A tyrosine on a strand of small ribosomal subunit protein bS16 anchored the site examined here, with a proline and methionine patch nearby and several arginines around it. The binder was a nanobody. Nothing here rests on binding measurements: every structure and outcome was predicted.

Target sequence: MAVKIRLARGGAKKRPFYRVVIANAAAPRDGDFLEKVGTYNPMLASDNSERVVLKKDRIEYWLGTGAKPTERVAKFIEQAGLTLPEKVKKEMDVKAKNRKARSSKQEAKEA

Starting nanobody: EVQLVESGGGLVQPGGSLTLSCAASGFVSSLDFMAWYRQAPGKKRELVAGVYIGRGPYYMDSVKGRFTISRDNAKNSVYLQMNSLRAEDTAVYYCAAIEEDIDDDYSGYWGQGTLVTVSS

Numbering runs sequentially along each chain, following no antibody scheme. In the starting model that tyrosine, target Tyr18, met binder Asp32 from CDR1 and Ile98 and Tyr106 from CDR3. Binder Asp32, Glu100 and Asp103 formed salt bridges with target Arg9, Arg29 and Arg99, respectively. Each variant was compared with the best design so far, called the reference.

Mutating Ile98 to Val in CDR3 was predicted to be harmless, though no improvement. Isoleucine lay against target Tyr18, Pro42 and Met43, and valine reached the same residues with one carbon fewer, so the extra carbon seemed dispensable. The starting design remained the reference.

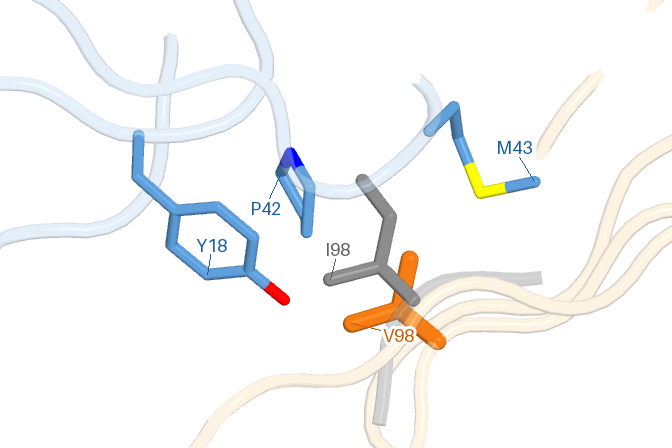
Binder Ile98 (gray) to Val (orange), with target Tyr18, Pro42 and Met43 in blue. Throughout, dashed lines are the polar contacts of just the one model drawn; some don't hold up in repeat predictions, and the text doesn't count them.

Phe33 to Met in CDR1, Tyr52 to Leu in CDR2 and Ile98 to Phe were together predicted to be very harmful. The original rings at 33 and 52 both rested on target Pro16, and Tyr52 also lay along target Arg9. The variant could not be placed reliably. Losing those flat surfaces or crowding position 98 might each explain it.

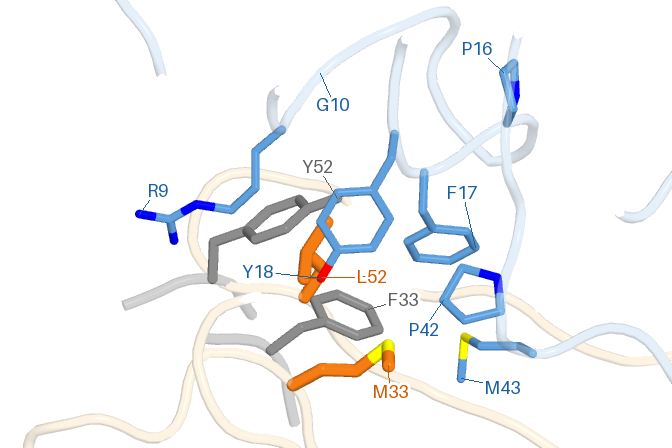
Binder Tyr52 to Leu and Phe33 to Met, near target Arg9, Pro16 and Tyr18.

Pairing Phe27 to Gln in CDR1 with Tyr106 to Arg in CDR3 was predicted to be harmful. Phe27 had no consistent contact, whereas Tyr106 sat against target Leu7 and Tyr18, hydrogen-bonded to Arg29 and made backbone hydrogen bonds with Tyr40 and Arg72. No dependable pose emerged. Putting a positive charge among target arginines seemed the likelier cause, although it was not isolated.

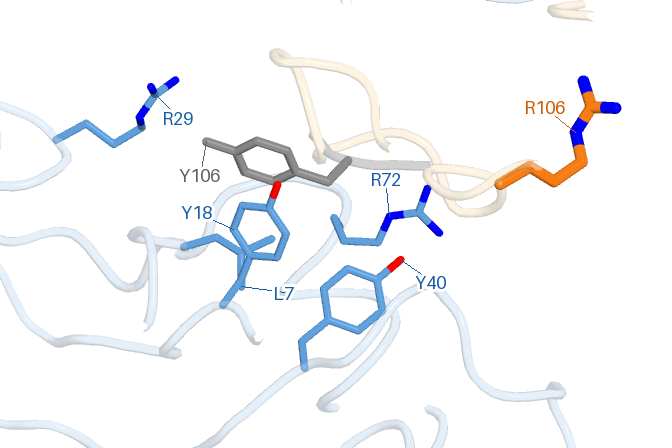
Binder Tyr106 to Arg, overlaid on the reference pose, with target Leu7, Tyr18, Arg29, Tyr40 and Arg72.

Two CDR3 mutations, Glu100 to Gln and Gly108 to Leu, were predicted to be harmful in combination. Glu100 had paired with target Arg29, and Gly108 had only grazed target Pro42 and Met43. The binding mode became uncertain, perhaps because glutamine lacks the charge for a salt bridge, or because leucine needed room that glycine did not.

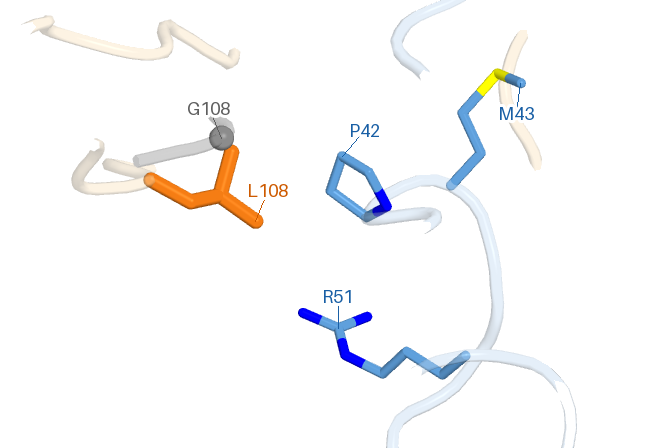
Binder Gly108 to Leu, beside target Pro42, Met43 and Arg51.

Ile98 to Val returned alongside Asp105 to Asn, also in CDR3, and the pair was predicted to be helpful. Val98 kept target Tyr18 and Pro42 but lost Met43. Asn105 still leaned on target Arg72, without the aspartate's hydrogen bond to its backbone, while binder Arg55 gained a salt bridge to target Asp30. Since valine alone had made no difference, the gain probably involved Asn105, though its own contacts did not show why. This variant became the reference.

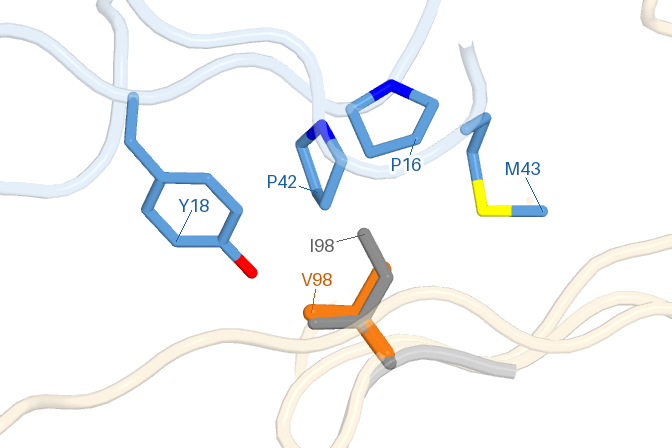
Binder Ile98 to Val, among target Pro16, Tyr18, Pro42 and Met43.

Changing Val98 back to Ile, with Glu100 to Thr and Gly108 to Leu, was predicted to be severely harmful. There was no trustworthy pose to inspect. Isoleucine had already fitted against target Tyr18 and Pro42, so suspicion fell on removing the acid facing target Arg29 and adding bulk beside Pro42 and Met43.

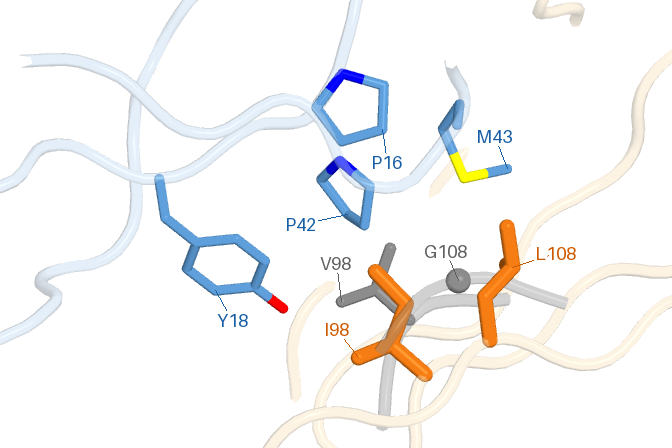
Binder Val98 to Ile and Gly108 to Leu, with target Pro16, Tyr18, Pro42 and Met43.

A variant carrying Phe33 to Trp, Tyr58 to Asp in CDR2 and Ser107 to Thr in CDR3 was predicted to be neutral. The larger ring at 33 kept target Pro16 and reached Met43. Asp58 only brushed target Lys13 and Lys14, where tyrosine had packed, and Thr107 gave up serine's hydrogen bond to target Arg72. Binder Asp103 also lost a salt bridge to target Lys95. Gains and losses may have cancelled, and the reference stood.

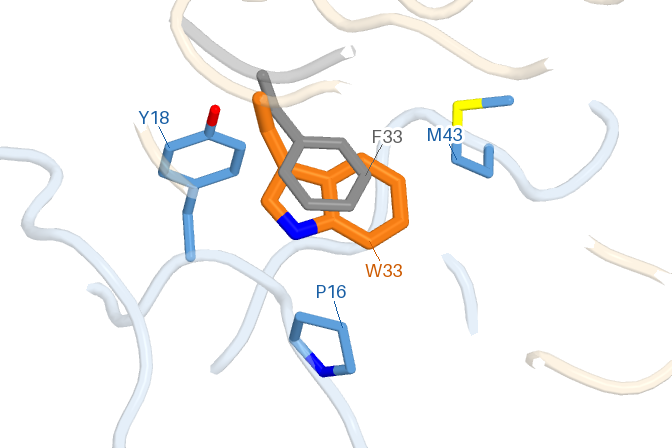
Binder Phe33 to Trp, next to target Pro16, Tyr18 and Met43.

Ile53 to Val in CDR2, combined with Asp104 to Arg and Gly108 to His in CDR3, was predicted to be very harmful. Ile53 had made a backbone hydrogen bond with target Arg9, which valine could in principle retain, but the variant found no convincing placement. Asp104 had paired with target Arg29, so reversing its charge plausibly caused repulsion. Histidine might also have crowded target Pro42 and Met43.

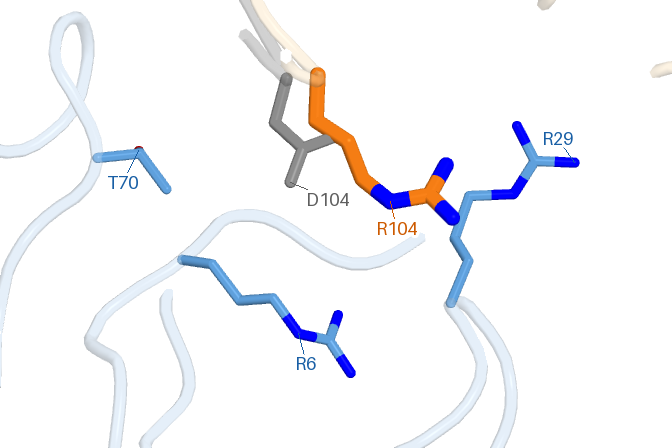
Binder Asp104 to Arg, with target Arg6, Arg29 and Thr70.

On its own, Tyr58 to Asp was predicted to be harmless, with no gain to carry forward. Aspartate kept contact with target Lys13 but lost Lys14, and binder Asp103 again lost its bridge to target Lys95. The new acid formed no salt bridge with either neighbouring lysine, and the ring apparently contributed little.

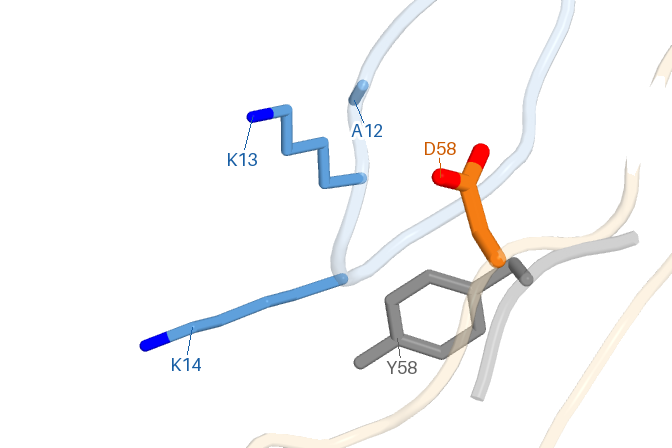
Binder Tyr58 to Asp, alongside target Ala12, Lys13 and Lys14.

At the base of CDR3, Ala96 to Trp was predicted to be strongly harmful. Alanine had sat against target Met43, and with tryptophan the complex no longer modelled with confidence. This single mutation suggested that a space suited to a methyl group could not take an indole.

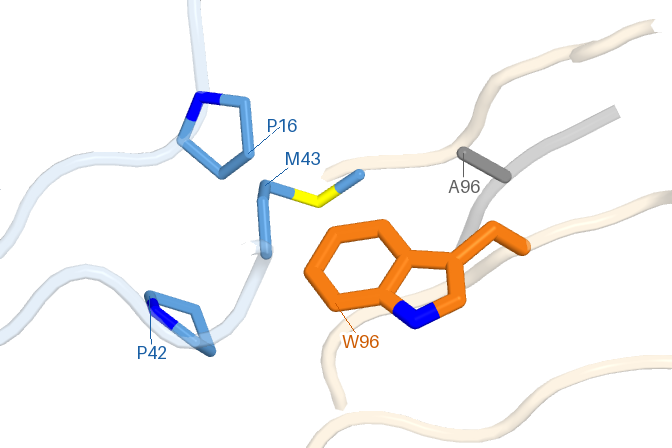
Binder Ala96 to Trp, near target Pro16, Pro42 and Met43.

Three CDR2 mutations, Tyr52 to Phe, Ile53 to Leu and Tyr58 to Asp, were predicted to be helpful together. Phe52 stayed against target Arg9 and Tyr18, losing the Pro16 contact and tyrosine's hydrogen bond to the Phe17 backbone. Leu53 preserved the backbone bond with Arg9, Asp58 touched Lys13, and binder Tyr106 gained a hydrogen bond to target Arg29. Asp58 alone had been neutral, hinting at a better fit around 52 or 53, but the credit could not be divided. All three entered the reference.

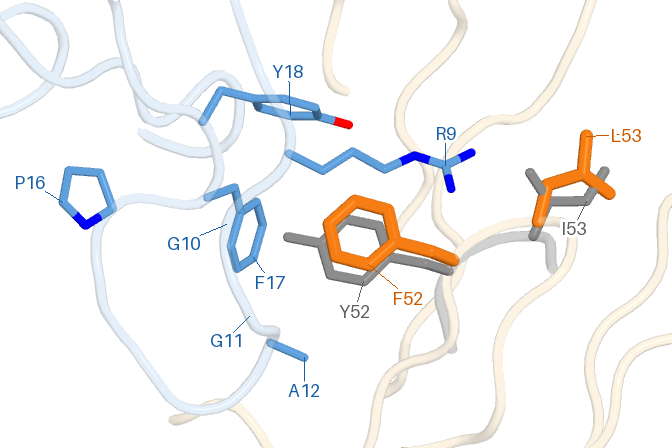
Binder Tyr52 to Phe and Ile53 to Leu, with target Arg9, Pro16, Phe17 and Tyr18.

Ser29 to Tyr in CDR1 plus Gly56 to Ser in CDR2 was predicted to be harmful. Neither position engaged the target steadily before or after, and contacts were actually gained elsewhere, including a salt bridge from binder Asp103 to target Arg102. The contacts did not explain this result. One possibility was that CDR2 needed glycine's backbone freedom.

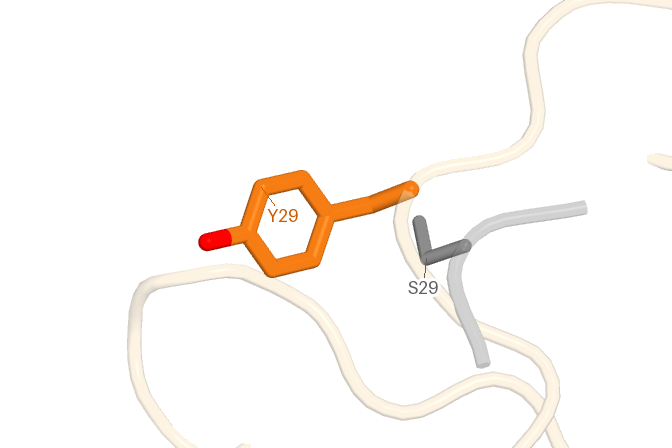
Binder Ser29 to Tyr, with no target residue near enough to draw.

When Asp32 to Gln accompanied Glu100 to Tyr, the effect was predicted to be harmful. Asp32 had bridged target Arg9 and Arg29 and hydrogen-bonded to Tyr18, whereas glutamine scarcely reached Arg9 and Tyr18. Tyr100 replaced a salt bridge to Arg29 with a hydrogen bond. The nanobody shifted, taking Phe52 off Arg9 and Tyr18 and onto target Arg15, and breaking the Leu53 backbone bond. One or both acids had probably helped hold it in register.

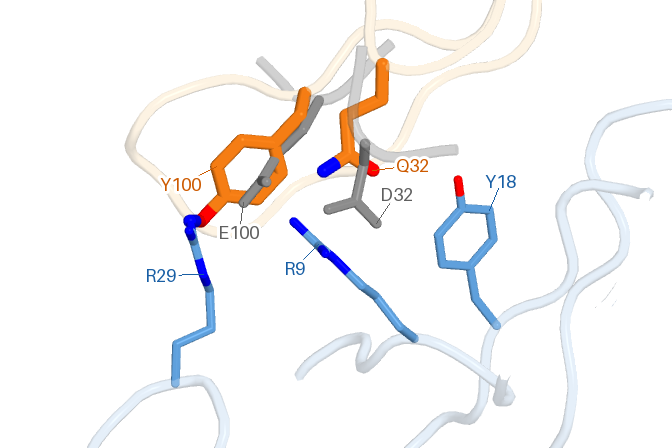
Binder Asp32 to Gln and Glu100 to Tyr, facing target Arg9, Tyr18 and Arg29.

The single mutation Asn105 to Phe was predicted to be helpful. In the reference, asparagine only skimmed target Arg72, while the ring lay against Glu71, Arg72, Lys75 and Arg99 on the target's helices. These residues have charged tips but hydrocarbon stems, which likely gave phenylalanine a nonpolar bed. Binder Ile102 also gained a backbone hydrogen bond with target Arg99 and contact with Arg102, and binder Asp103 settled against target Thr70. Phe105 joined the reference.

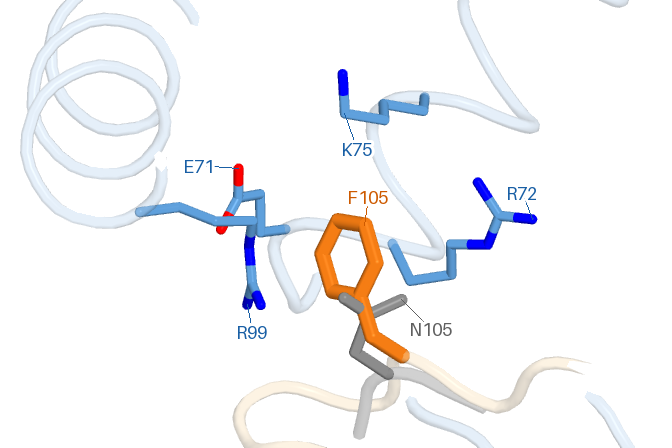
Binder Asn105 to Phe, among target Glu71, Arg72, Lys75 and Arg99.

Taken together, Phe33 to Thr, Val98 to Gly and Phe105 to Leu were predicted to be very harmful. The old side chains had covered target Pro16, the patch of Tyr18, Pro42 and Met43, and the helical surface, respectively. With all three smaller, no reliable pose remained. Lost nonpolar packing was a reasonable explanation, though no one position could be blamed.

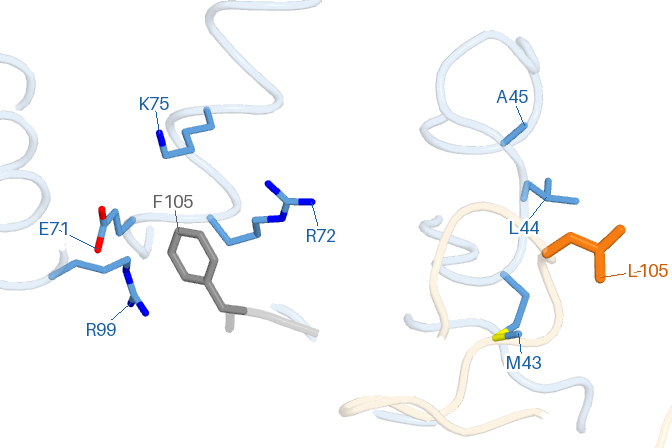
Binder Phe105 to Leu, superimposed on the reference pose, with target Glu71, Arg72, Lys75 and Arg99.

In CDR3, Asp101 to Trp with Tyr106 to Glu was predicted to be severely harmful. Trp101 lay against target Arg99 where aspartate had made a salt bridge. Glu106 kept none of the tyrosine's contacts with target Leu7, Tyr18, Arg29 and Tyr40. Binder Ser107 picked up a hydrogen bond to Tyr40, but binder Ile102 and Asp103 lost contacts. Variants with either charge at 106 had now fared poorly, suggesting that the ring mattered, although each carried a second mutation.

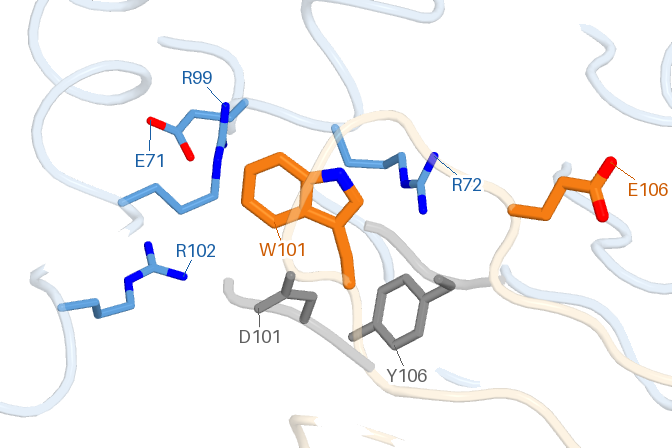
Binder Tyr106 to Glu and Asp101 to Trp, with the old binder laid onto the new pose near target Glu71, Arg72, Arg99 and Arg102.

The best design overall carried Tyr52 to Phe, Ile53 to Leu, Tyr58 to Asp, Ile98 to Val and Asp105 to Phe, by way of Asn. It was predicted to be far better than the start, with a confidently modelled interface.

Its sequence: EVQLVESGGGLVQPGGSLTLSCAASGFVSSLDFMAWYRQAPGKKRELVAGVFLGRGPDYMDSVKGRFTISRDNAKNSVYLQMNSLRAEDTAVYYCAAVEEDIDDFYSGYWGQGTLVTVSS

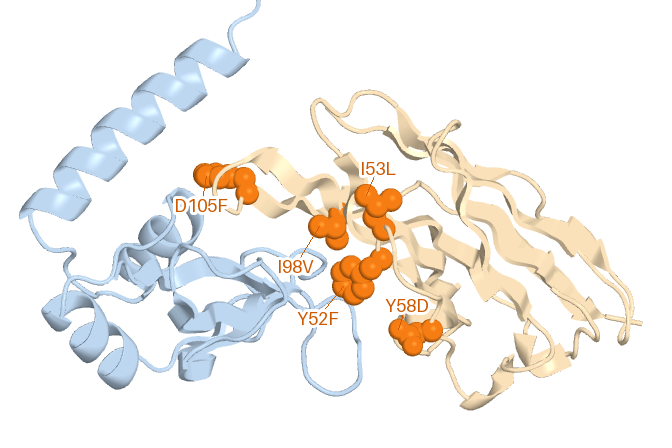
The whole final complex, with the target pale blue, the binder pale orange and side chains that differ from the start as orange spheres.

For this target, the predictions favored a binder that combined acids with nonpolar packing. Binder Asp32 and Glu100 met target Arg9 and Arg29, while Asp101 and Asp103 met target Arg99 and Lys95. Rings at binder positions 33, 52 and 106 covered the surface around target Leu7, Pro16 and Tyr18, with valine or isoleucine at 98 and a small alanine at 96 beside target Met43. The clearest single gain came from phenylalanine at 105 against the helices, whereas position 58 accepted either tyrosine or aspartate.

The predictions disfavored tryptophan at 96. Less certainly, because these mutations came in groups, they also argued against removing or reversing the acids facing target arginines, putting a charge at 106, enlarging Gly108 or shrinking several packing side chains at once.